Scientist: The binder covers a patch of β-strands and neighboring loops on a riboflavin kinase from Bacteria candidate phyla, a surface rich in lysine and arginine with a tryptophan alongside.

The target is: MKFRRKVYHGSKIGRKIGFPTINLNIRHFDEHHGHGVYICRIAISGEHHNGLLYFGPKMNHPGNVLEIYIQNFHRTIYGQWISFEVGKKIRKAMTFKTTDSLKKQIQKDLEQGLIRI

The starting minibinder, 76 residues long, is: MQTLKELINEFLKIADPDDVEIRAELSDLLTGSEEERIEEAKYIIEAFREGGFSDLSPEEYEIIKKIVEKLAKELQ

Modelled complex:
């Protein structure tokens, strides 16, 4: 399912653990998707990228967030509009006691969802 | 010359049937309360002006442009 959203800054925690994210408006996403982590394909200026999408609650946030980590992507695109296509759900939303456990889980998600030979 | 409904129907004839969100957003301009329609119109105008529909084909883009122009006039 395809979406078009404006890009906002992600959290400091993603940057600290080496997986910077972009934040997106949740507008109607919950009408089609439950909480969890999904593979996604992102189009930016006609280029295609692979990523991980998170939809669900976040500590110290009133309600749900919609975030994407774009694999191997280092350009600043805040304030720009992107399109993305949501693919398979690879896991449920989880809570993490430490940033190390969060980092390890994201590495597992990338292995399961995005990186094959 | 063309009504909003005619422009939206024209777009829907050529749009990707799997582009579910834009099809729903355009249909919402014709349905719902006056307040809901105005909010949807403002969202679509802002998205267009910021480049949010740049992935559309040239044909789709020209129709969306006409829709946005009509919405902007009606909100004046």
């Amino acid at each position: 399912m395809k979406f078009r959203r404006k890009v906002y800054h992600g959290s400091k925690i993603g940057r600290k653990i080496g997986f910077p994210t972009i934040n997106l408006n949740i507008r109607h996403f919950d009408e089609h998707h439950g909480h969890g982590v999904y593979i996604c394909r992102i189009a930016i200026s006609g280029e295609h990228h692979n990523g991980l999408l998170y939809f669900g609650p976040k500590m110290n946030h009133p309600g749900n967030v919609l975030e994407i980590y774009i694999q191997n992507f280092h350009r600043t695109i805040y304030g720009q509009w992107i399109s993305f296509e949501v693919g398979k759900k690879i896991r449920k939303a989880m809570t993490f006691k430490t940033t190390d456990s969060l980092k390890k889980q994201i590495q597992k998600d990338l292995e399961q969802g995005l990186i094959r030979i | 010359m063309q009504t909003l409904k005619e422009l939206i129907n024209e777009f829907l004839k050529i749009a990707d049937p799997d582009d579910v969100e834009i099809r729903a957003e355009l249909s919402d301009l014709l349905t719902g309360s006056e307040e809901e329609r105005i909010e949807e119109a403002k969202y679509i105008i802002e998205a267009f002006r910021e480049g949010g529909f740049s992935d559309l084909s040239p044909e789709e883009y020209e129709i969306i442009k006409k829709i946005v122009e009509k919405l902007a006039k009606e909100l004046q």

How do they meet?

Colleague: Every structure and binding outcome here comes from computation, not measurement. Acidic binder residues face the target's K2, R4, R5, K6 and R27, while the binder's third helix lies against the target's W81. Each variant edits the baseline, meaning the best design so far.

Scientist: What does D to E at position 19 do?

Colleague: Computed binding goes down. The binder's D19 sits in a loop and forms a salt bridge with the target's R4. Glutamate keeps the charge but reaches farther, and the variant has no reliable docked structure, so length may matter here.

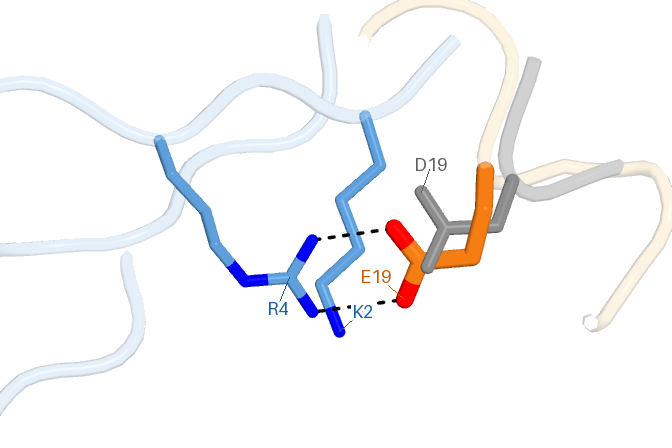
D to E at position 19 near target K2 and R4, with the old side chain gray, the new one orange and target residues blue. The close-ups each come from a single predicted structure, whose polar contacts are dashed; the discussion ignores those that don't recur across predictions.

Scientist: How about G to L at position 51, G to M at position 52 and D to Y at position 55?

Colleague: That scores far below the baseline, with no dependable binding pose. Both loop glycines only graze the target, around W81, while D55 pairs with the target's K2 and R4. Lost charge or lost backbone freedom could each be responsible.

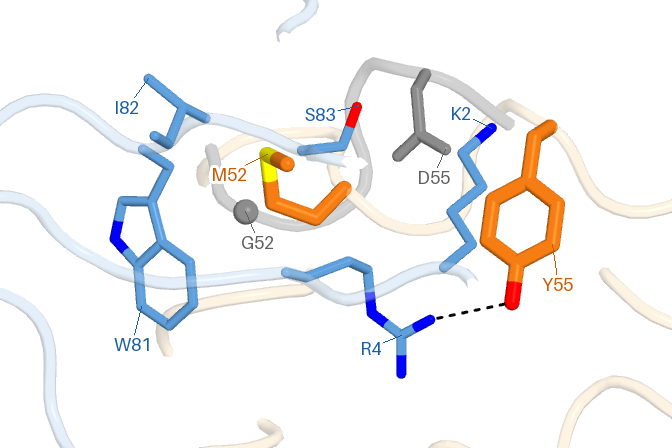
G to M at position 52 and D to Y at position 55, with target K2, R4, W81 and S83.

Scientist: And V to W at position 20, E to W at position 25 and D to W at position 55?

Colleague: The modelled interface deteriorates sharply. In the second helix, V20 rests on the target's M1 and E25 pairs with its R27. The bulky rings replace these and the D55 charge all at once, leaving no trustworthy pose and no single culprit.

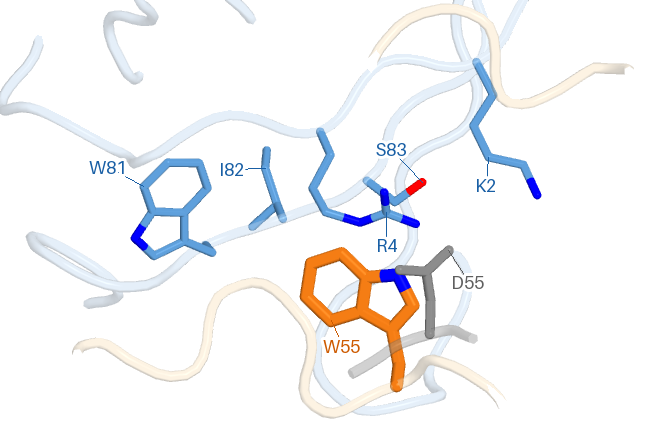
D to W at position 55, with target K2, R4, W81 and S83.

Scientist: What about G to D at position 52 with F to M at position 53?

Colleague: The pair is computed to be strongly unfavorable, and its placement is uncertain. The binder's F53 lies against the target's R4, and an aromatic face suits arginine. Methionine lacks that face, though aspartate might also strain the loop.

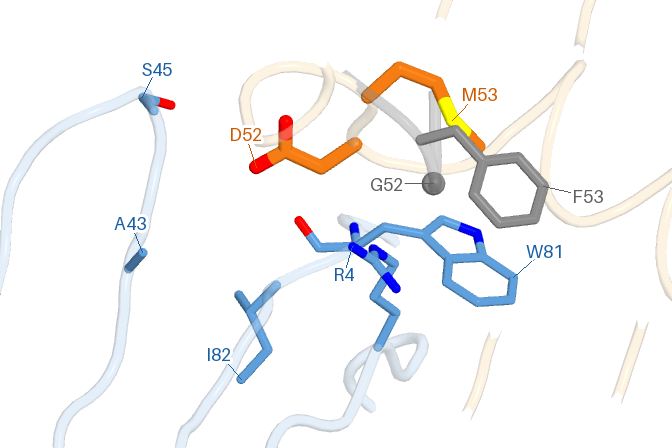
G to D at position 52 and F to M at position 53, laid onto the earlier design's pose, with target R4, S45 and W81.

Scientist: What happens with E to Q at position 50?

Colleague: Computed binding goes down steeply. From the third helix, E50 forms a salt bridge with the target's K6, and both hydrogen-bonds to and leans on its W81. Glutamine has similar shape but no charge, which may be why this backbone no longer docks convincingly.

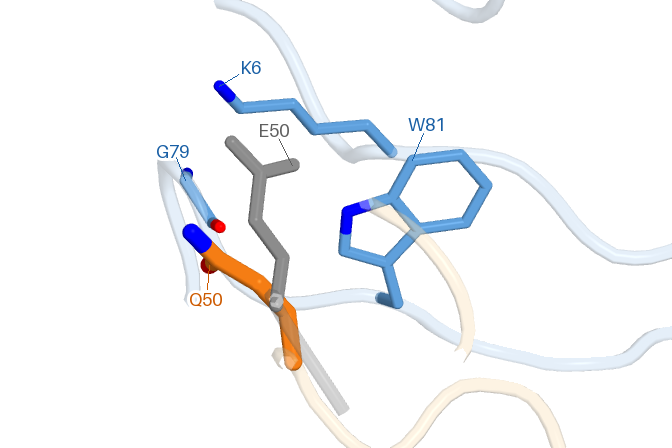
E to Q at position 50, with target K6, G79 and W81.

Scientist: And L to A at position 56?

Colleague: It scores far below the baseline and yields no reliable pose. The binder's L56 only brushes the target's R4, so contacts don't explain the loss. Perhaps leucine supports the loop carrying F53 and D55.

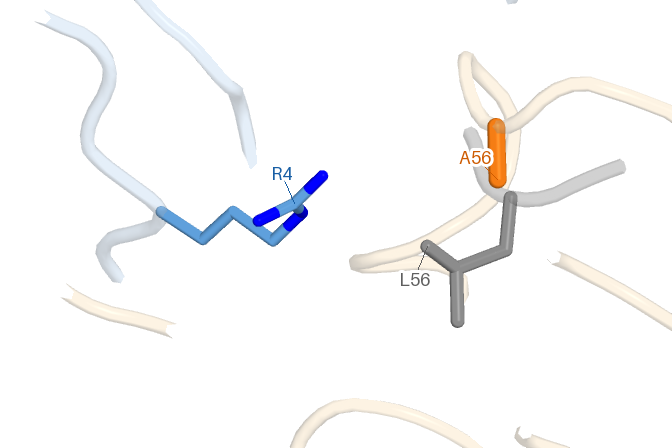
L to A at position 56, with target R4.

Scientist: How does D to L at position 19 fare?

Colleague: The modelled interface deteriorates badly, with no clear docking. Leucine is about aspartate's size but cannot form the salt bridge to the target's R4. Together with the glutamate result, that suggests this position needs a side chain both short and acidic.

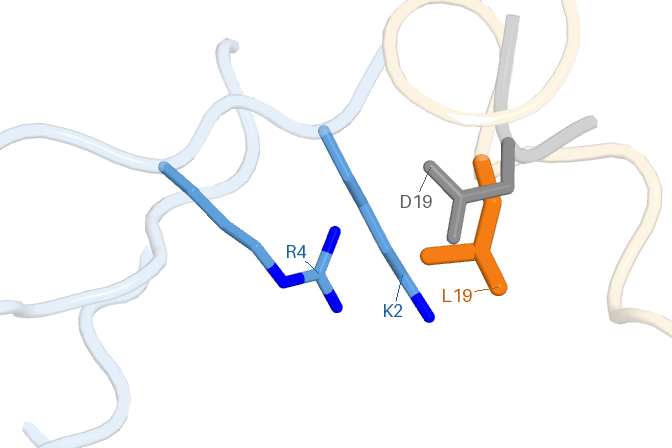
D to L at position 19, with target K2 and R4.

Scientist: What about Y to L at position 43?

Colleague: That edit is computed to be unfavorable. The binder's Y43, in the third helix, lies against the target's R27 and W81. Leucine probably cannot cover them as a flat ring does, although the new pose is too uncertain to show this.

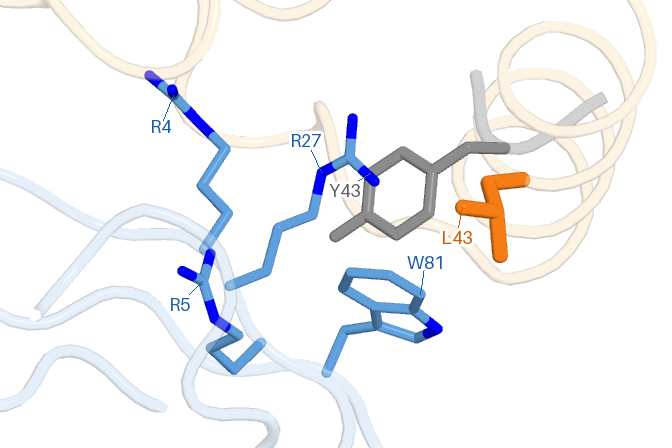
Y to L at position 43, with target R4, R5, R27 and W81.

Scientist: Suppose we take Y to F at position 43 with E to D at position 50?

Colleague: Computed binding goes far down, and no dependable complex emerges. Phenylalanine keeps the ring beside the target's W81 but drops the hydroxyl, while aspartate may fall short of the target's K6. Either conservative edit could be the costly one.

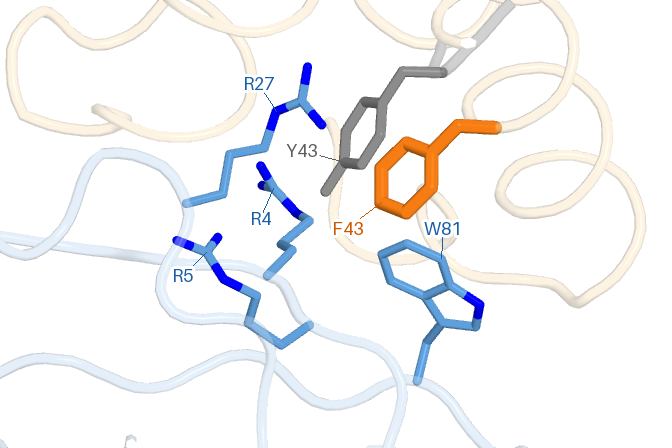
Y to F at position 43, with target R4, R5, R27 and W81.

Scientist: What does E to R at position 21 do?

Colleague: The variant scores well below the baseline, a large loss. In the second helix, E21 packs against the target's F3 and pairs with its R5. Reversing the charge presumably turns attraction into repulsion, and the binder finds no convincing position.

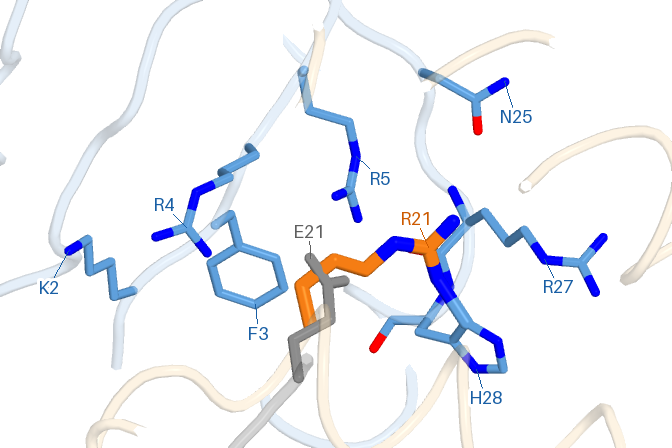
E to R at position 21, with target F3, R4, R5 and R27.

Scientist: And E to W at position 25 alone?

Colleague: Computed binding is essentially unchanged, so the baseline stays. The salt bridge to the target's R27 disappears, and tryptophan only skims R4, R27 and W81. Possibly in compensation, binder D18 gains a backbone hydrogen bond to target K2, V20 meets target H32, and E46 pairs with target K6. This points to position 20 or 55 in the earlier triple-tryptophan loss.

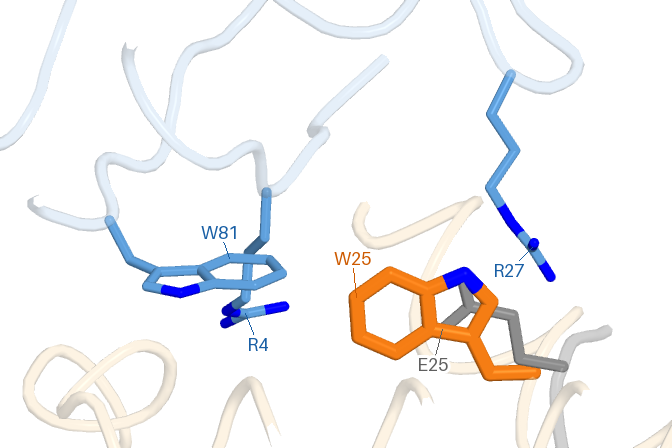
E to W at position 25, with target R4, R27 and W81.

Scientist: What about A to M at position 47 with E to R at position 50?

Colleague: The modelled interface improves, and both edits join the baseline. Alanine touched only the target's W81, whereas the longer methionine also reaches R4. R50 gives up the salt bridge to target K6 but still leans on W81, with a backbone-to-backbone hydrogen bond to it. Binder E46 takes over K6 and also touches W81, and the G52 backbone bonds to target R4. That handover may make the charge reversal tolerable, but neither edit can be credited alone.

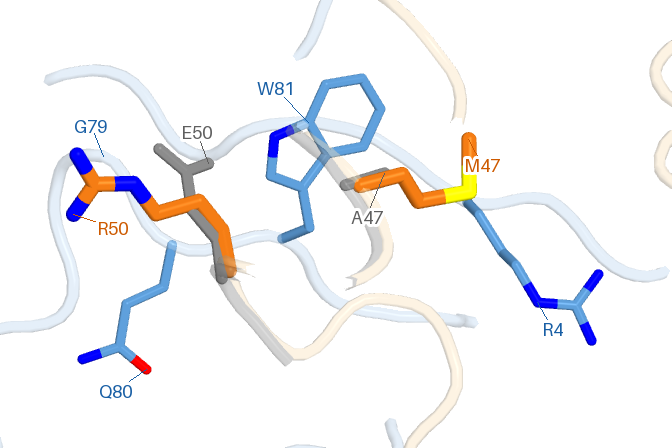
E to R at position 50 and A to M at position 47, with the old binder laid onto the new pose, near target R4, Q80 and W81.

Scientist: How does E to D at position 21 fare?

Colleague: It scores below this baseline. Aspartate keeps the salt bridge to target R5 and the hydrogen bond to the R4 backbone, and adds contacts with F3, R4 and R27. Binder D18 and V20 gain backbone bonds to target K2. However, binder Y43, E46 and D55 lose their packing against target R27, W81 and S83, respectively. The local gain may cost too much elsewhere.

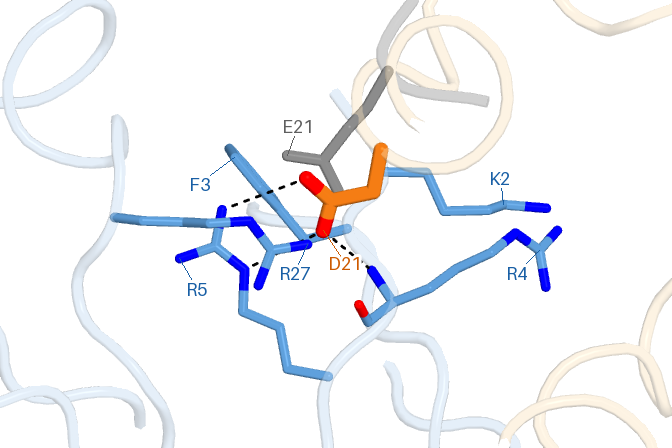
E to D at position 21, with target F3, R4, R5 and R27.

Scientist: And E to A at position 21, Y to A at position 43 and R to L at position 50?

Colleague: The combination is computed to be highly unfavorable, with no reliable pose. It removes the acid facing the target's R5 and shortens side chains lying on its W81, so the damage could come from several places.

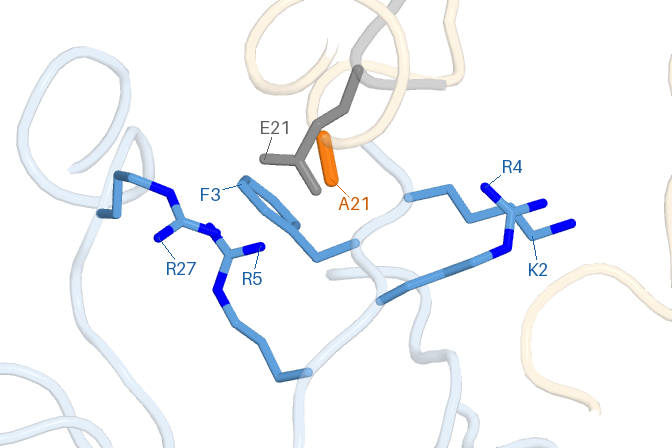
E to A at position 21, with target F3, R4, R5 and R27.

Scientist: What about A to R at position 24, E to R at position 25 and E to D at position 46?

Colleague: Computed binding goes up substantially, and all three are carried forward. A24, in the second helix, had no lasting contact. Arginine there reaches the target's E31 for a salt bridge, and packs against and hydrogen-bonds to its H28. R25 abandons target R27 and only grazes W81. D46 keeps the salt bridge to target K6 and trades packing on W81 for a hydrogen bond.

Binder D18 and V20 also gain backbone bonds to target K2, and V20 meets F3, while Y43 leaves target R27 and D55 stops packing against S83. Reaching an acid beside this basic patch plausibly helps, but no variant isolates it.

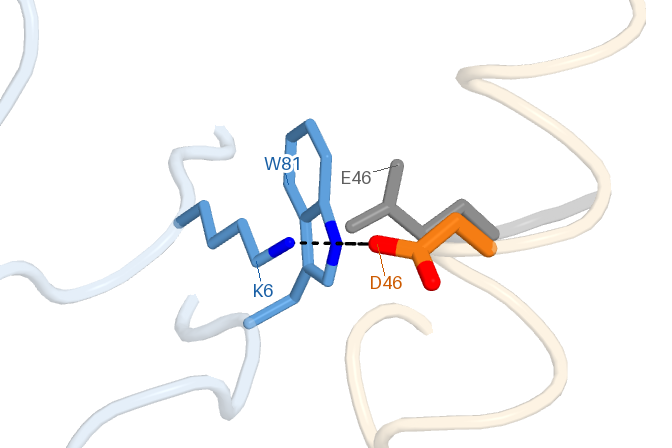
E to D at position 46, with target K6 and W81.

Scientist: What happens with F to Y at position 53 and L to A at position 56?

Colleague: The modelled interface deteriorates markedly. Tyrosine still lies on the target's R4, alanine loses leucine's faint touch there, and binder D55 gains contact with target A43. Those small changes don't explain the drop, but the same alanine edit was costly alone, making it the likelier cause.

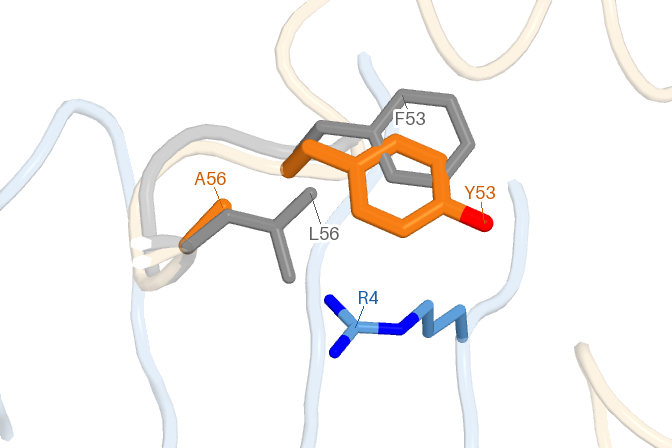
F to Y at position 53 and L to A at position 56, with target R4.

Scientist: And E to N at position 21, Y to K at position 43 and R to L at position 50?

Colleague: That scores far below the baseline, without a trustworthy pose. Asparagine cannot form a salt bridge with target R5, lysine replaces a ring on target W81, and leucine replaces an arginine resting on target Q80 and W81. Removing R50's charge from beside target K6 does not rescue the combination.

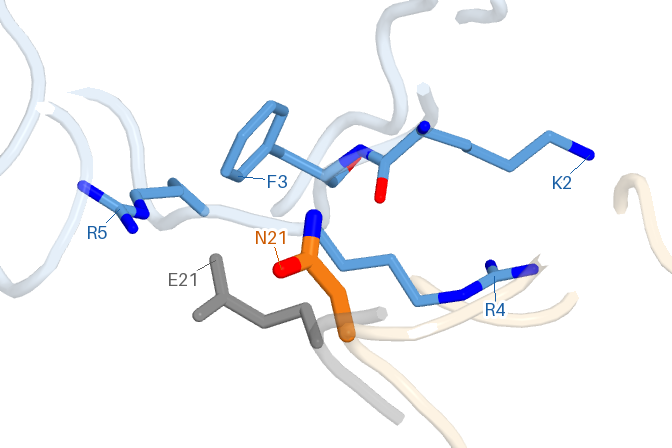
E to N at position 21, laid onto the earlier design's pose, with target F3, R4 and R5.

Scientist: What does E to D at position 21 do on this baseline?

Colleague: Here it is computed to be favorable, and it is kept. Aspartate retains the packing against target F3 and R4 and the salt bridge to R5, and adds a hydrogen bond to the R4 backbone. Binder D55 also meets target A43. The packing contacts this edit disrupted before are already gone, which may explain why it now pays.

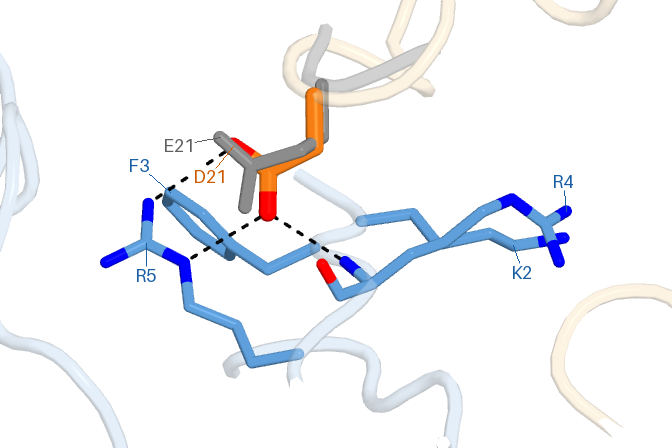
E to D at position 21, with target K2, F3, R4 and R5.

Scientist: How about D to Y at position 16 with R to Q at position 50?

Colleague: Computed binding goes down sharply, and the docking becomes unreliable. The binder's D16, in a loop, only brushes target K2, while R50 bonds to target W81 through its backbone. Glutamine could make that bond too, so contacts give no clear explanation, although it also fared poorly here on the starting design.

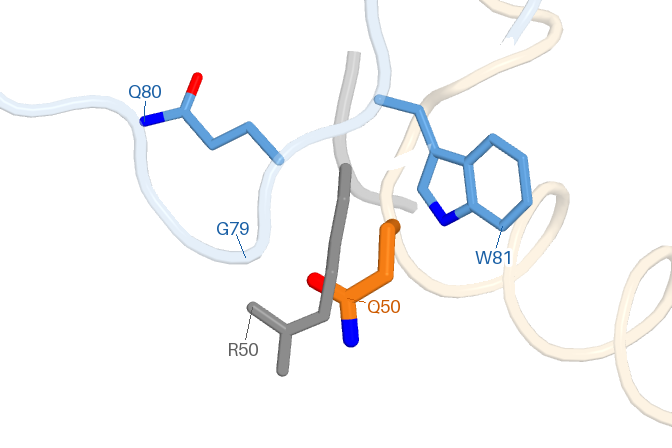
R to Q at position 50, with target G79, Q80 and W81.

Scientist: Which design comes out best overall?

Colleague: The one carrying D21, R24, R25, D46, M47 and R50. It scores far above the start, with a confidently predicted interface.

Its sequence is: MQTLKELINEFLKIADPDDVDIRRRLSDLLTGSEEERIEEAKYIIDMFRRGGFSDLSPEEYEIIKKIVEKLAKELQ

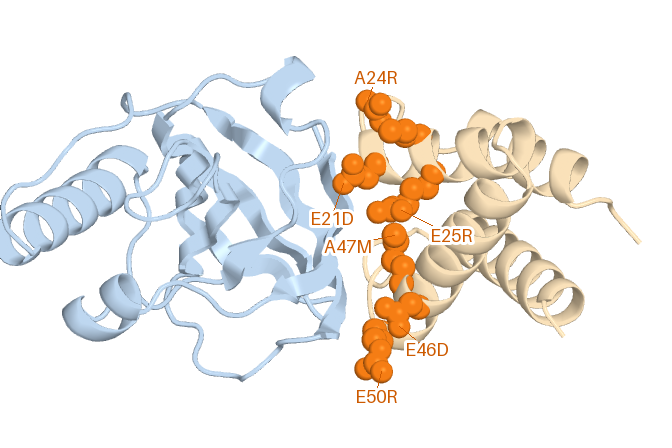
The final complex, with the target pale blue, the binder pale orange and side chains that differ from the start as orange spheres.

Scientist: So what does this target want from a binder?

Colleague: The predictions favor acids facing its basic strand: binder D19 toward R4, D21 toward R5, D46 toward K6, and D55 toward K2 and R4. Aspartate beats glutamate at position 19, but at position 21 that depends on the surrounding design. Backbone bonds from binder D18 and V20 to target K2 add to that grip.

They also favor broad or long side chains over target W81 and R4, supplied by binder Y43, M47 and F53, and an arginine at position 24 reaching target E31. Position 50 does best as arginine, accompanied by M47 and with position 46 serving target K6. Position 25 can spare its salt bridge.

The predictions argue against a hydrophobic residue at position 19, a positive charge at 21, leucine at 43 and glutamine at 50. They also favor leaving the loop from position 51 to 56 intact, including L56, which matters despite hardly touching the target.